# Mutating a nanobody against a bacterial endonuclease domain

The target was a bacterial endonuclease domain-containing protein, possibly a single domain of a longer chain. The site lay where its C-terminal helix runs beside a beta strand, and offered hydrophobic side chains bordered by charged ones.

Target sequence: MTGAEKVLWRRLRGNQVGGLHFRRQQIIQGFIVDFYCDSAALAIEVDGDIHLSTQEYDRDRDRSIEGLGIRVLRFSNEQVQRDIEAVLISITTAAIDAPP

Starting nanobody (VHH): EVQLQESGGGLVQAGGSLRLSCAASGSTISNYVMGWYRQAPGKQREVVAVISSRGGSNYVDSVKGRFTISRDNAKNTVYLQMNSLKPEDTAVYYCNVIAGRYAGLFEWGKGTLVTVSS

All the structures and binding outcomes below were predicted by a model, not measured. Residues are numbered sequentially along each chain rather than by an antibody scheme. Each mutant was made from the running best and compared with it.

## 1. S52L and G100V

In CDR2, Ser52 hydrogen-bonded to the target's Asp97, while Gly100 in CDR3 grazed the target's Leu73 and Arg74. The mutant ranked lower, and the model could not place it confidently. Both mutations added bulk, so either might have crowded the interface.

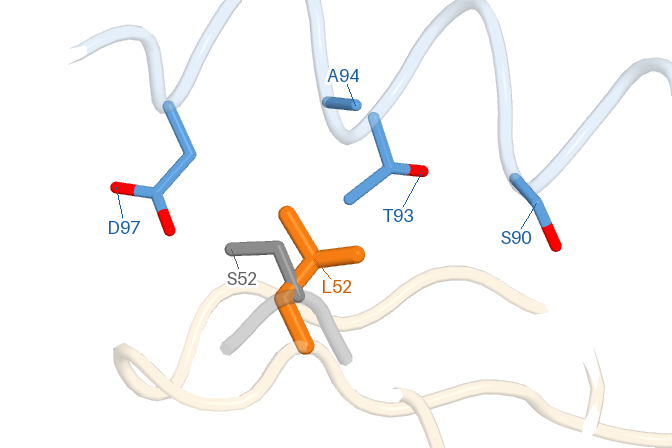
S52L near the target's Thr93 and Asp97, with the old side chain in gray, the new one in orange and target residues in blue. These views use one predicted model apiece and draw its polar contacts as dashes; the text goes by what most predictions agree on, which may be fewer bonds.

## 2. G100E

This time Gly100, beside the target's Leu73 and Arg74, changed alone. Computed binding went down, and no reliable pose emerged. Glutamate might seem a natural partner for arginine, but this position probably had little room for a side chain.

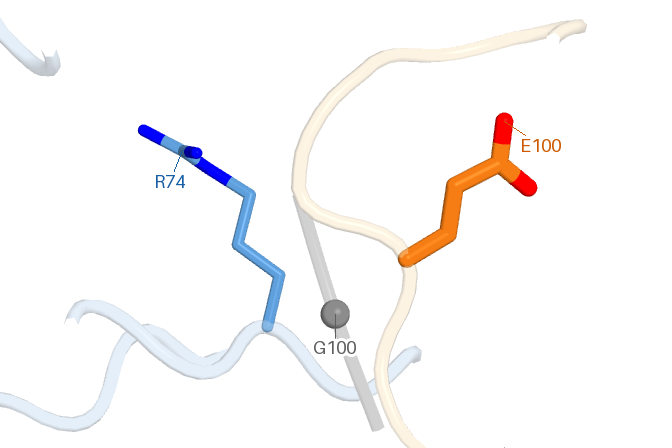
G100E beside the target's Arg74.

## 3. V50I

Val50 in CDR2 rested on Ile89, Ser90 and Thr93 of the target's helix. The calculation disfavored isoleucine and left the binding mode uncertain. Perhaps valine already filled the space, making even one extra carbon awkward.

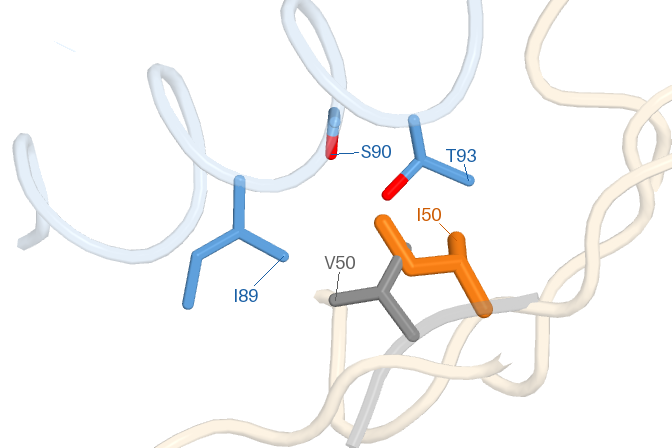
V50I with the target's Ile89, Ser90 and Thr93.

## 4. A99P

Ala99 in CDR3 nestled against the target's Leu73 and Phe75. With proline, the design ranked far lower and had no dependable pose. Proline restricts the backbone and removes its amide hydrogen, which may have distorted the loop.

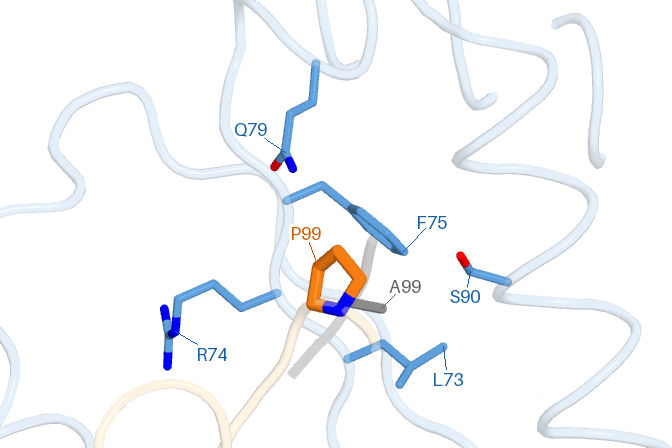
A99P near the target's Leu73, Arg74 and Phe75.

## 5. Y102M and L105I

In CDR3, Tyr102 brushed the target's Gln55 and Arg59, and Leu105 leaned on the target's Ile50. The pair ranked higher and became the running best. Met102 only skimmed the target's Arg74, but Ile105 met its Gln79, and the binder's Ala103 gained contacts with the target's Asp47 and Arg74. The loop seemed to have settled more snugly, though neither mutation could be credited alone.

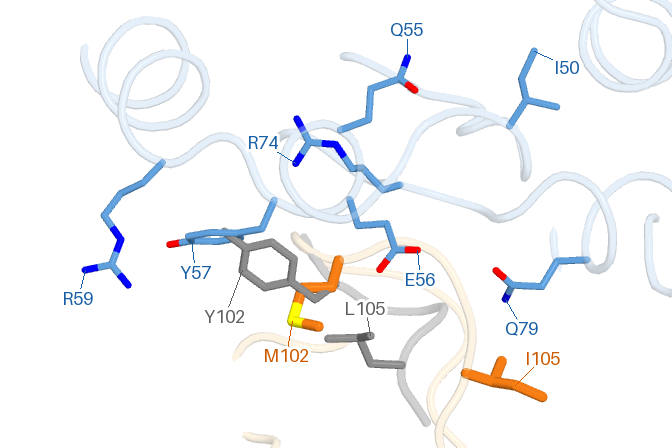
Y102M and L105I among the target's Ile50, Gln55, Arg59, Arg74 and Gln79.

## 6. I105D

The newly introduced Ile105 lay against the target's Gln79. Aspartate was disfavored by the calculation. It found no lasting partner, the binder's Ala103 lost its new contacts, and Arg101 lost a backbone hydrogen bond to the target's Arg74. A hydrophobic side chain here probably helped position the loop.

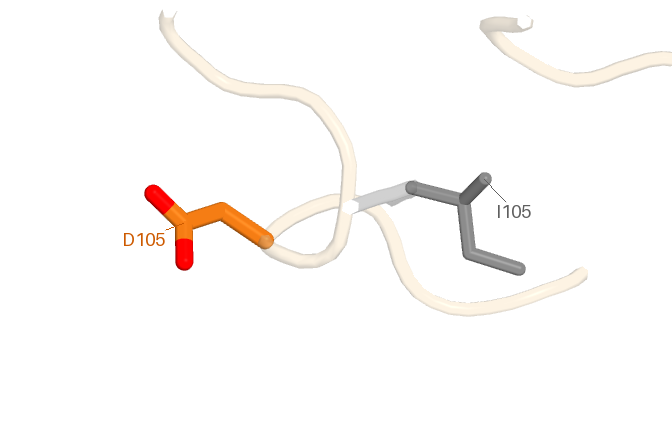
I105D, with the old binder laid onto the new pose and no target residue close enough to draw.

## 7. R54Y and R101K

Arg54 in CDR2 touched the target's Asp97 and Pro99, close to the like charge of its Arg71. Arg101 in CDR3 formed a salt bridge with the target's Glu66. Computed binding fell. Yet Tyr54 removed the charge repulsion and lay against Arg71, and Lys101 kept the salt bridge, so the contacts did not explain the decline.

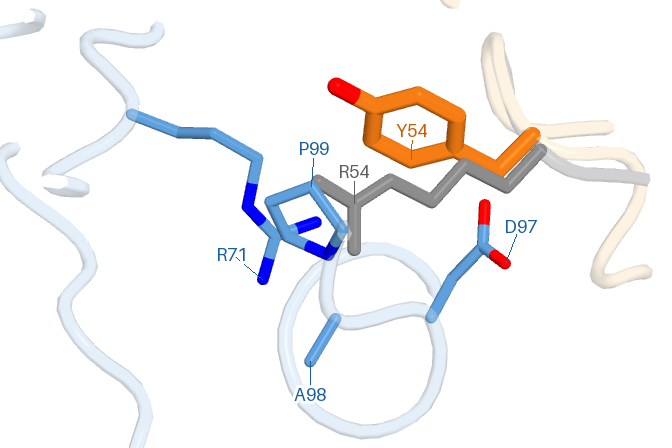
R54Y with the target's Arg71, Asp97 and Pro99.

## 8. S52G

Ser52 touched the target's Thr93 and hydrogen-bonded to its Asp97. The calculation favored glycine, which joined the running best. Gly52 itself made little contact, but the backbones of the binder's Ser53 and Arg54 gained hydrogen bonds to Asp97. Removing the side chain probably let CDR2 wrap more closely around that carboxylate.

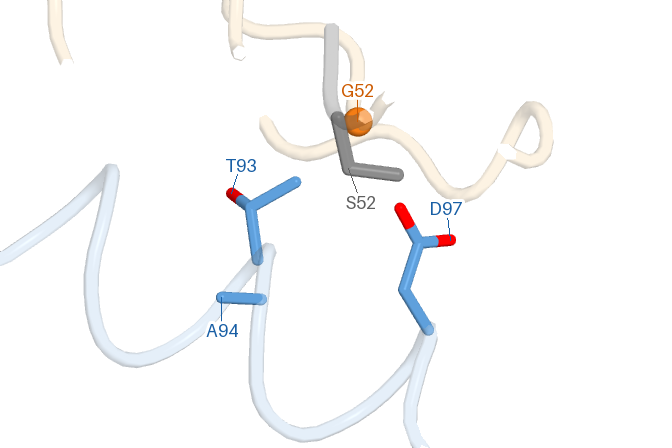
S52G near the target's Thr93, Ala94 and Asp97.

## 9. I98V and R101H

Ile98 in CDR3 sat against the target's Ala86 and Ser90, with a backbone hydrogen bond to its Gln79, while Arg101 paired with the target's Glu66. Computed binding was about unchanged, and the running best stood. Val98 preserved isoleucine's contacts. His101 gave up the salt bridge but met the target's Tyr57, and nearby binder residues reached the target's Leu52 and Gln55, possibly compensating.

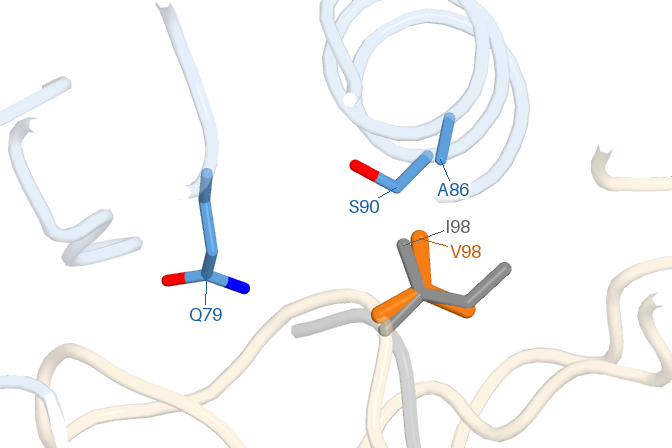
I98V with the target's Gln79, Ala86 and Ser90.

## 10. I98V, G100S and R101S

These mutations replaced Ile98 on the target's helix, Gly100, now hydrogen-bonded backbone to backbone with the target's Arg74, and Arg101, the partner of its Glu66. The mutant ranked lower. Val98 and Ser100 kept their contacts, but Ser101 made only glancing ones, and the binder's Ala103 and Gly104 lost interactions. Since valine had been tolerated in mutant 9, the serines were the likelier cause.

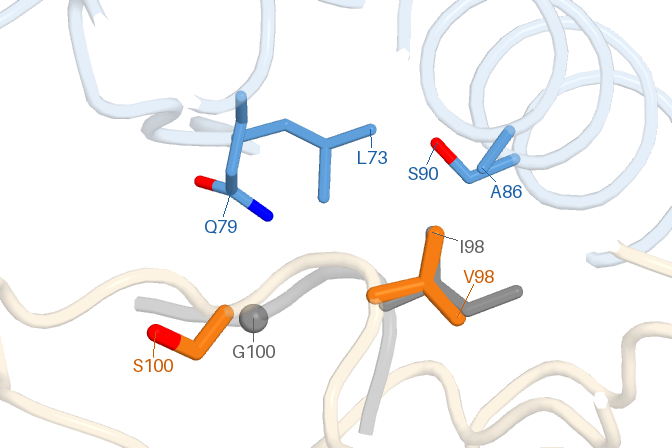
I98V and G100S near the target's Leu73, Gln79, Ala86 and Ser90.

## 11. I98Q

Here Ile98, which covered the target's Ala86 and Ser90, was changed by itself. Computed binding dropped sharply. Gln98 hydrogen-bonded to Ser90 but lost the packing and the backbone bond to the target's Gln79, and CDR3 loosened around the target's Arg74 and Phe75. A polar bond was apparently poor payment for a well-fitted hydrophobic side chain.

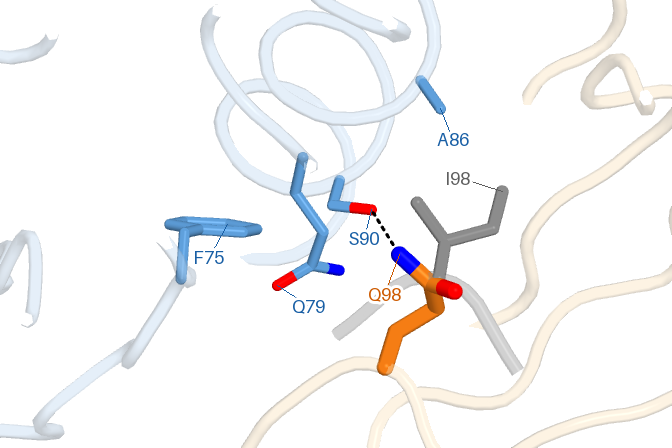
I98Q with the target's Phe75, Gln79, Ala86 and Ser90.

## 12. G52R and Y59T

Gly52 lightly touched the target's Thr93 and Asp97, whereas Tyr59, also in CDR2, had no consistent target contact. The calculation strongly disfavored the pair and gave no trustworthy pose. Arginine's bulk may have disrupted the close approach that glycine allowed, although Y59T could have contributed.

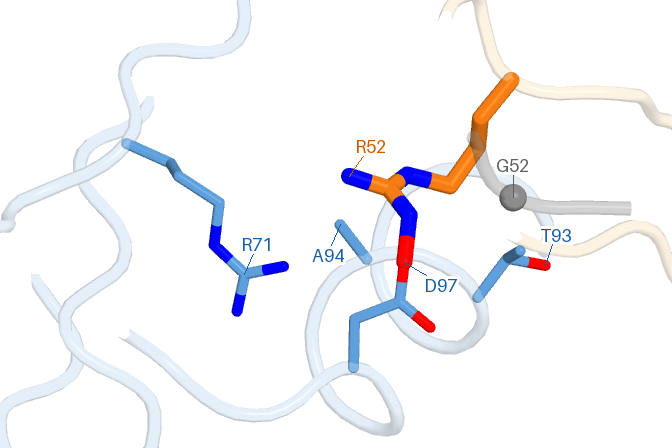
G52R near the target's Arg71, Thr93 and Asp97.

## 13. N58D and I98H

Asn58 in CDR2 lay against the target's Ile89 and hydrogen-bonded to its Thr92, while Ile98 met the same helix at Ala86 and Ser90. This mutant ranked much lower and could not be placed with confidence. A charge beside Ile89 or a polar ring beside Ala86 could each have spoiled the packing.

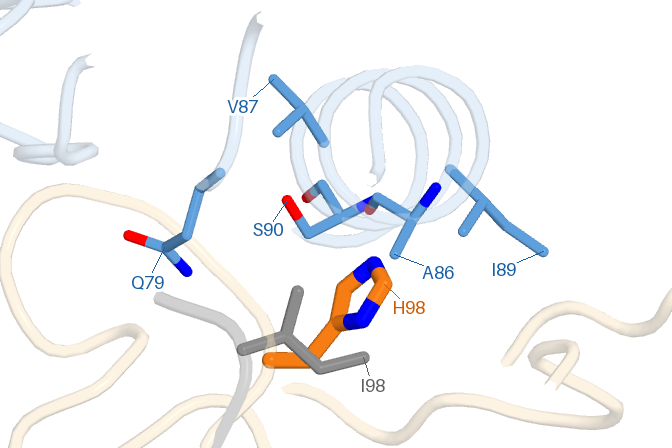
I98H near the target's Ala86 and Ser90, with the mutant laid onto the earlier design's pose.

## 14. R54N and G100I

Arg54 hydrogen-bonded to the target's Asp97 and touched its Pro99, and Gly100 paired with the backbone of the target's Arg74. Computed binding went down steeply. Both replacements kept those hydrogen bonds, but the binder's Ile98, Arg101 and Ala103 each lost a contact. That concentration of losses in CDR3 cast suspicion on the bulky Ile100, without isolating it.

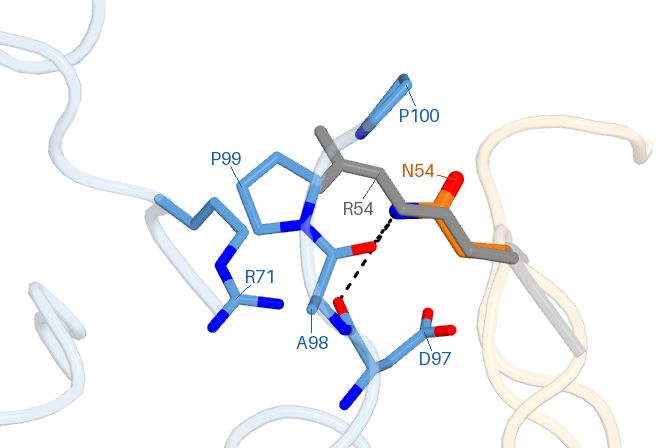
R54N with the target's Arg71, Asp97 and Pro99.

## 15. G56S

Gly56 in CDR2 made a backbone hydrogen bond to the target's Asp97. Serine ranked higher and was carried forward. It retained that bond, added others to Asp97 and the backbone of the target's Ile96, and rested against both residues. A small hydroxyl-bearing side chain seemed well matched to the polar groups at this helix end.

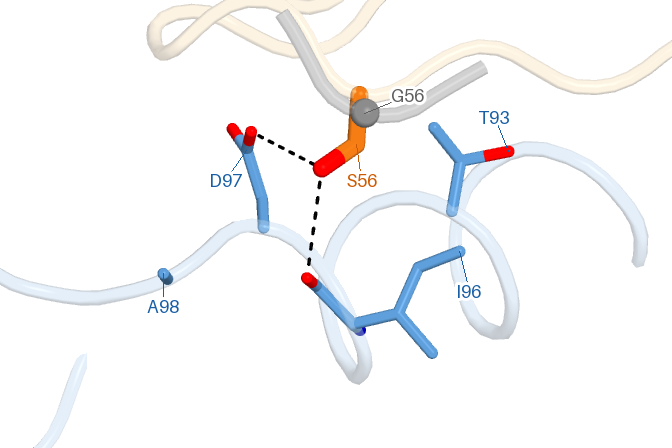
G56S beside the target's Ile96 and Asp97.

## 16. G100S and A103R

Gly100 bonded to the backbone of the target's Arg74, and Ala103 was tucked among the target's Asp47, Arg74, Phe75 and Ser76. The pair was heavily disfavored by the calculation. Arg103 formed a salt bridge with Asp47, but the backbone bond at position 100 vanished, as did the contacts of the binder's Gly104 and Ile105 with the target's Gln79. The larger side chains probably pushed the loop off the strand.

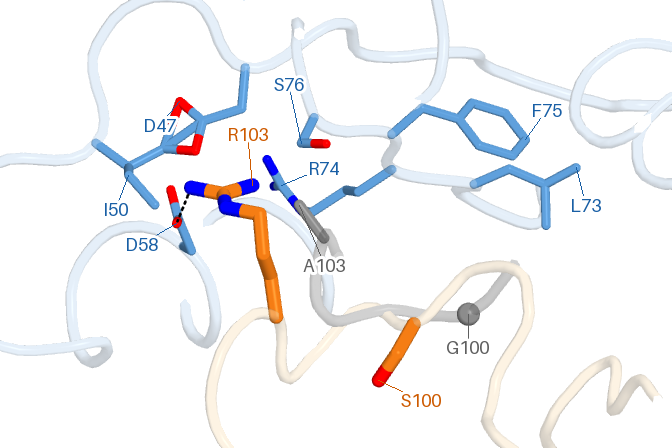
A103R and G100S near the target's Asp47, Arg74, Phe75 and Ser76.

## 17. A99Y

Ala99 still pressed its methyl group against the target's Leu73 and Phe75. Tyrosine sent computed binding far down, with no convincing pose. Taken with the proline result, this suggested a tight spot suited to a small residue with an ordinary backbone.

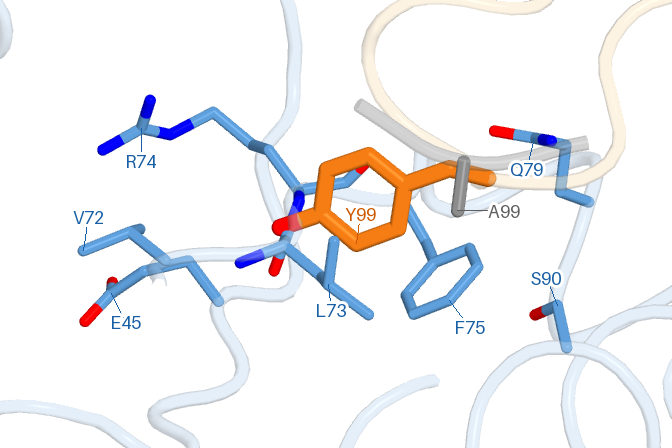
A99Y near the target's Leu73 and Phe75, with the mutant laid onto the earlier design's pose.

## 18. V33Y, I51W and R54G

Val33 in CDR1 touched the target's Ser90, Ile51 in CDR2 grazed its Thr93, and Arg54 lay on its Asp97 and Pro99, near its Arg71. The calculation favored the trio, making it the running best. Tyr33 hydrogen-bonded to Arg71 and Asp97 and spread across Thr93 and Ala94. Gly54 kept a backbone bond to Asp97 without the charge repulsion, while Trp51 had no regular target contact. Tyrosine offered the most visible explanation, but the three were tested only together.

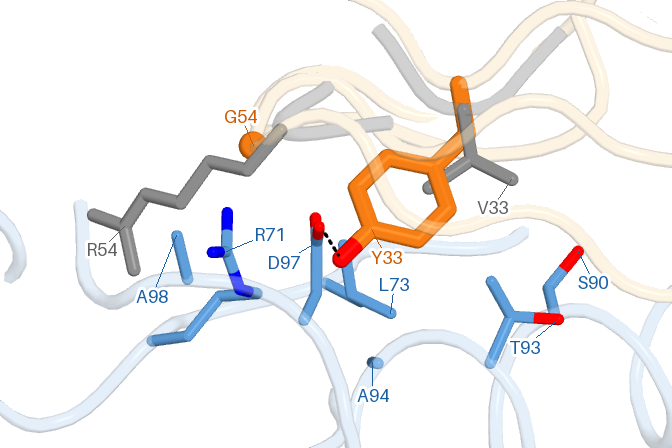
V33Y and R54G among the target's Arg71, Thr93, Ala94 and Asp97.

## 19. Y33L

Tyr33 bridged the target's Arg71 and Asp97 while covering its Thr93 and Ala94. With leucine, the design ranked far lower. Leu33 touched the target's Leu73 and Ser90 instead, and the binder's Ser53 lost its own hydrogen bond to Arg71. In this background, hydrophobicity alone apparently could not replace tyrosine's reach and hydroxyl group.

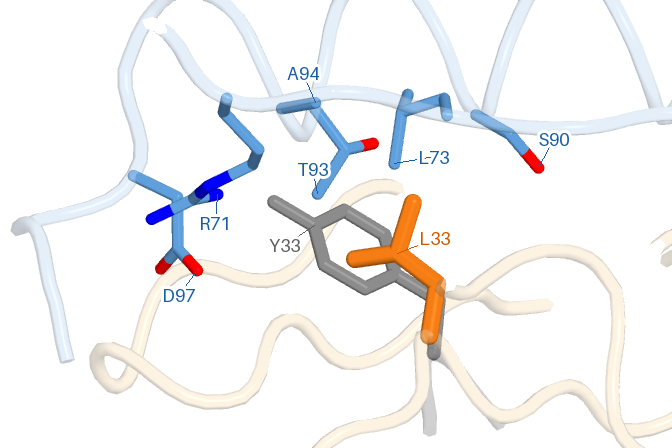
Y33L with the target's Arg71, Leu73, Ser90 and Asp97.

## What the predictions favor

The overall best was mutant 18, which carried V33Y, I51W, S52G, R54G, G56S, Y102M and L105I. It ranked far higher than the starting nanobody, with a confidently predicted interface.

Final sequence: EVQLQESGGGLVQAGGSLRLSCAASGSTISNYYMGWYRQAPGKQREVVAVWGSGGSSNYVDSVKGRFTISRDNAKNTVYLQMNSLKPEDTAVYYCNVIAGRMAGIFEWGKGTLVTVSS

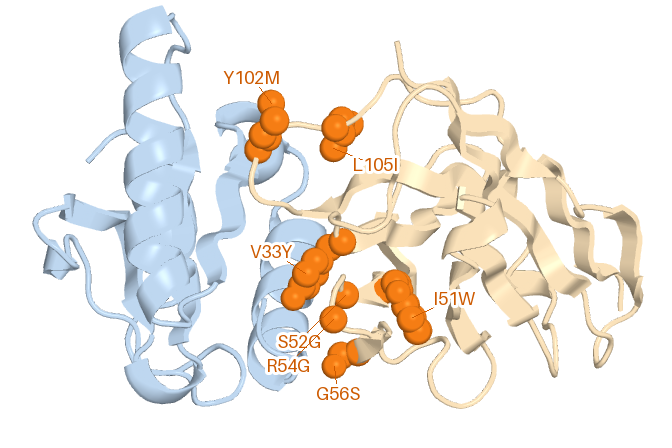
The final complex, with the target in pale blue, the binder in pale orange and side chains that differ from the start as orange spheres.

At the end of the target's helix, the predictions favored surrounding Asp97 with hydrogen bonds. The binder's backbone at positions 53 to 56 supplied them, helped by glycine at 52 and serine at 56, while Tyr33 linked Asp97 to the target's Arg71. Along the helix, compact hydrophobic residues suited the target's Ala86, Ile89 and Thr93: valine at binder position 50, and isoleucine or valine at 98.

Along the target's strand, the calculation preferred a close-fitting CDR3, with small residues at Ala99, Gly100 and Ala103, backbone bonds to the target's Arg74, and a hydrophobic residue at 105 beside its Gln79. Binder Arg101 paired with the target's Glu66, though a histidine-containing mutant did about as well without that salt bridge.

The predictions argued against bulk at binder positions 50, 52, 99, 100 and 103, although the evidence for 52 and 103 came partly or wholly from combined mutations. They also disfavored proline at 99, polar residues at 98, aspartate at 105 and leucine in place of Tyr33. A new hydrogen bond or salt bridge did not raise computed binding when it came at the cost of the loop's fit.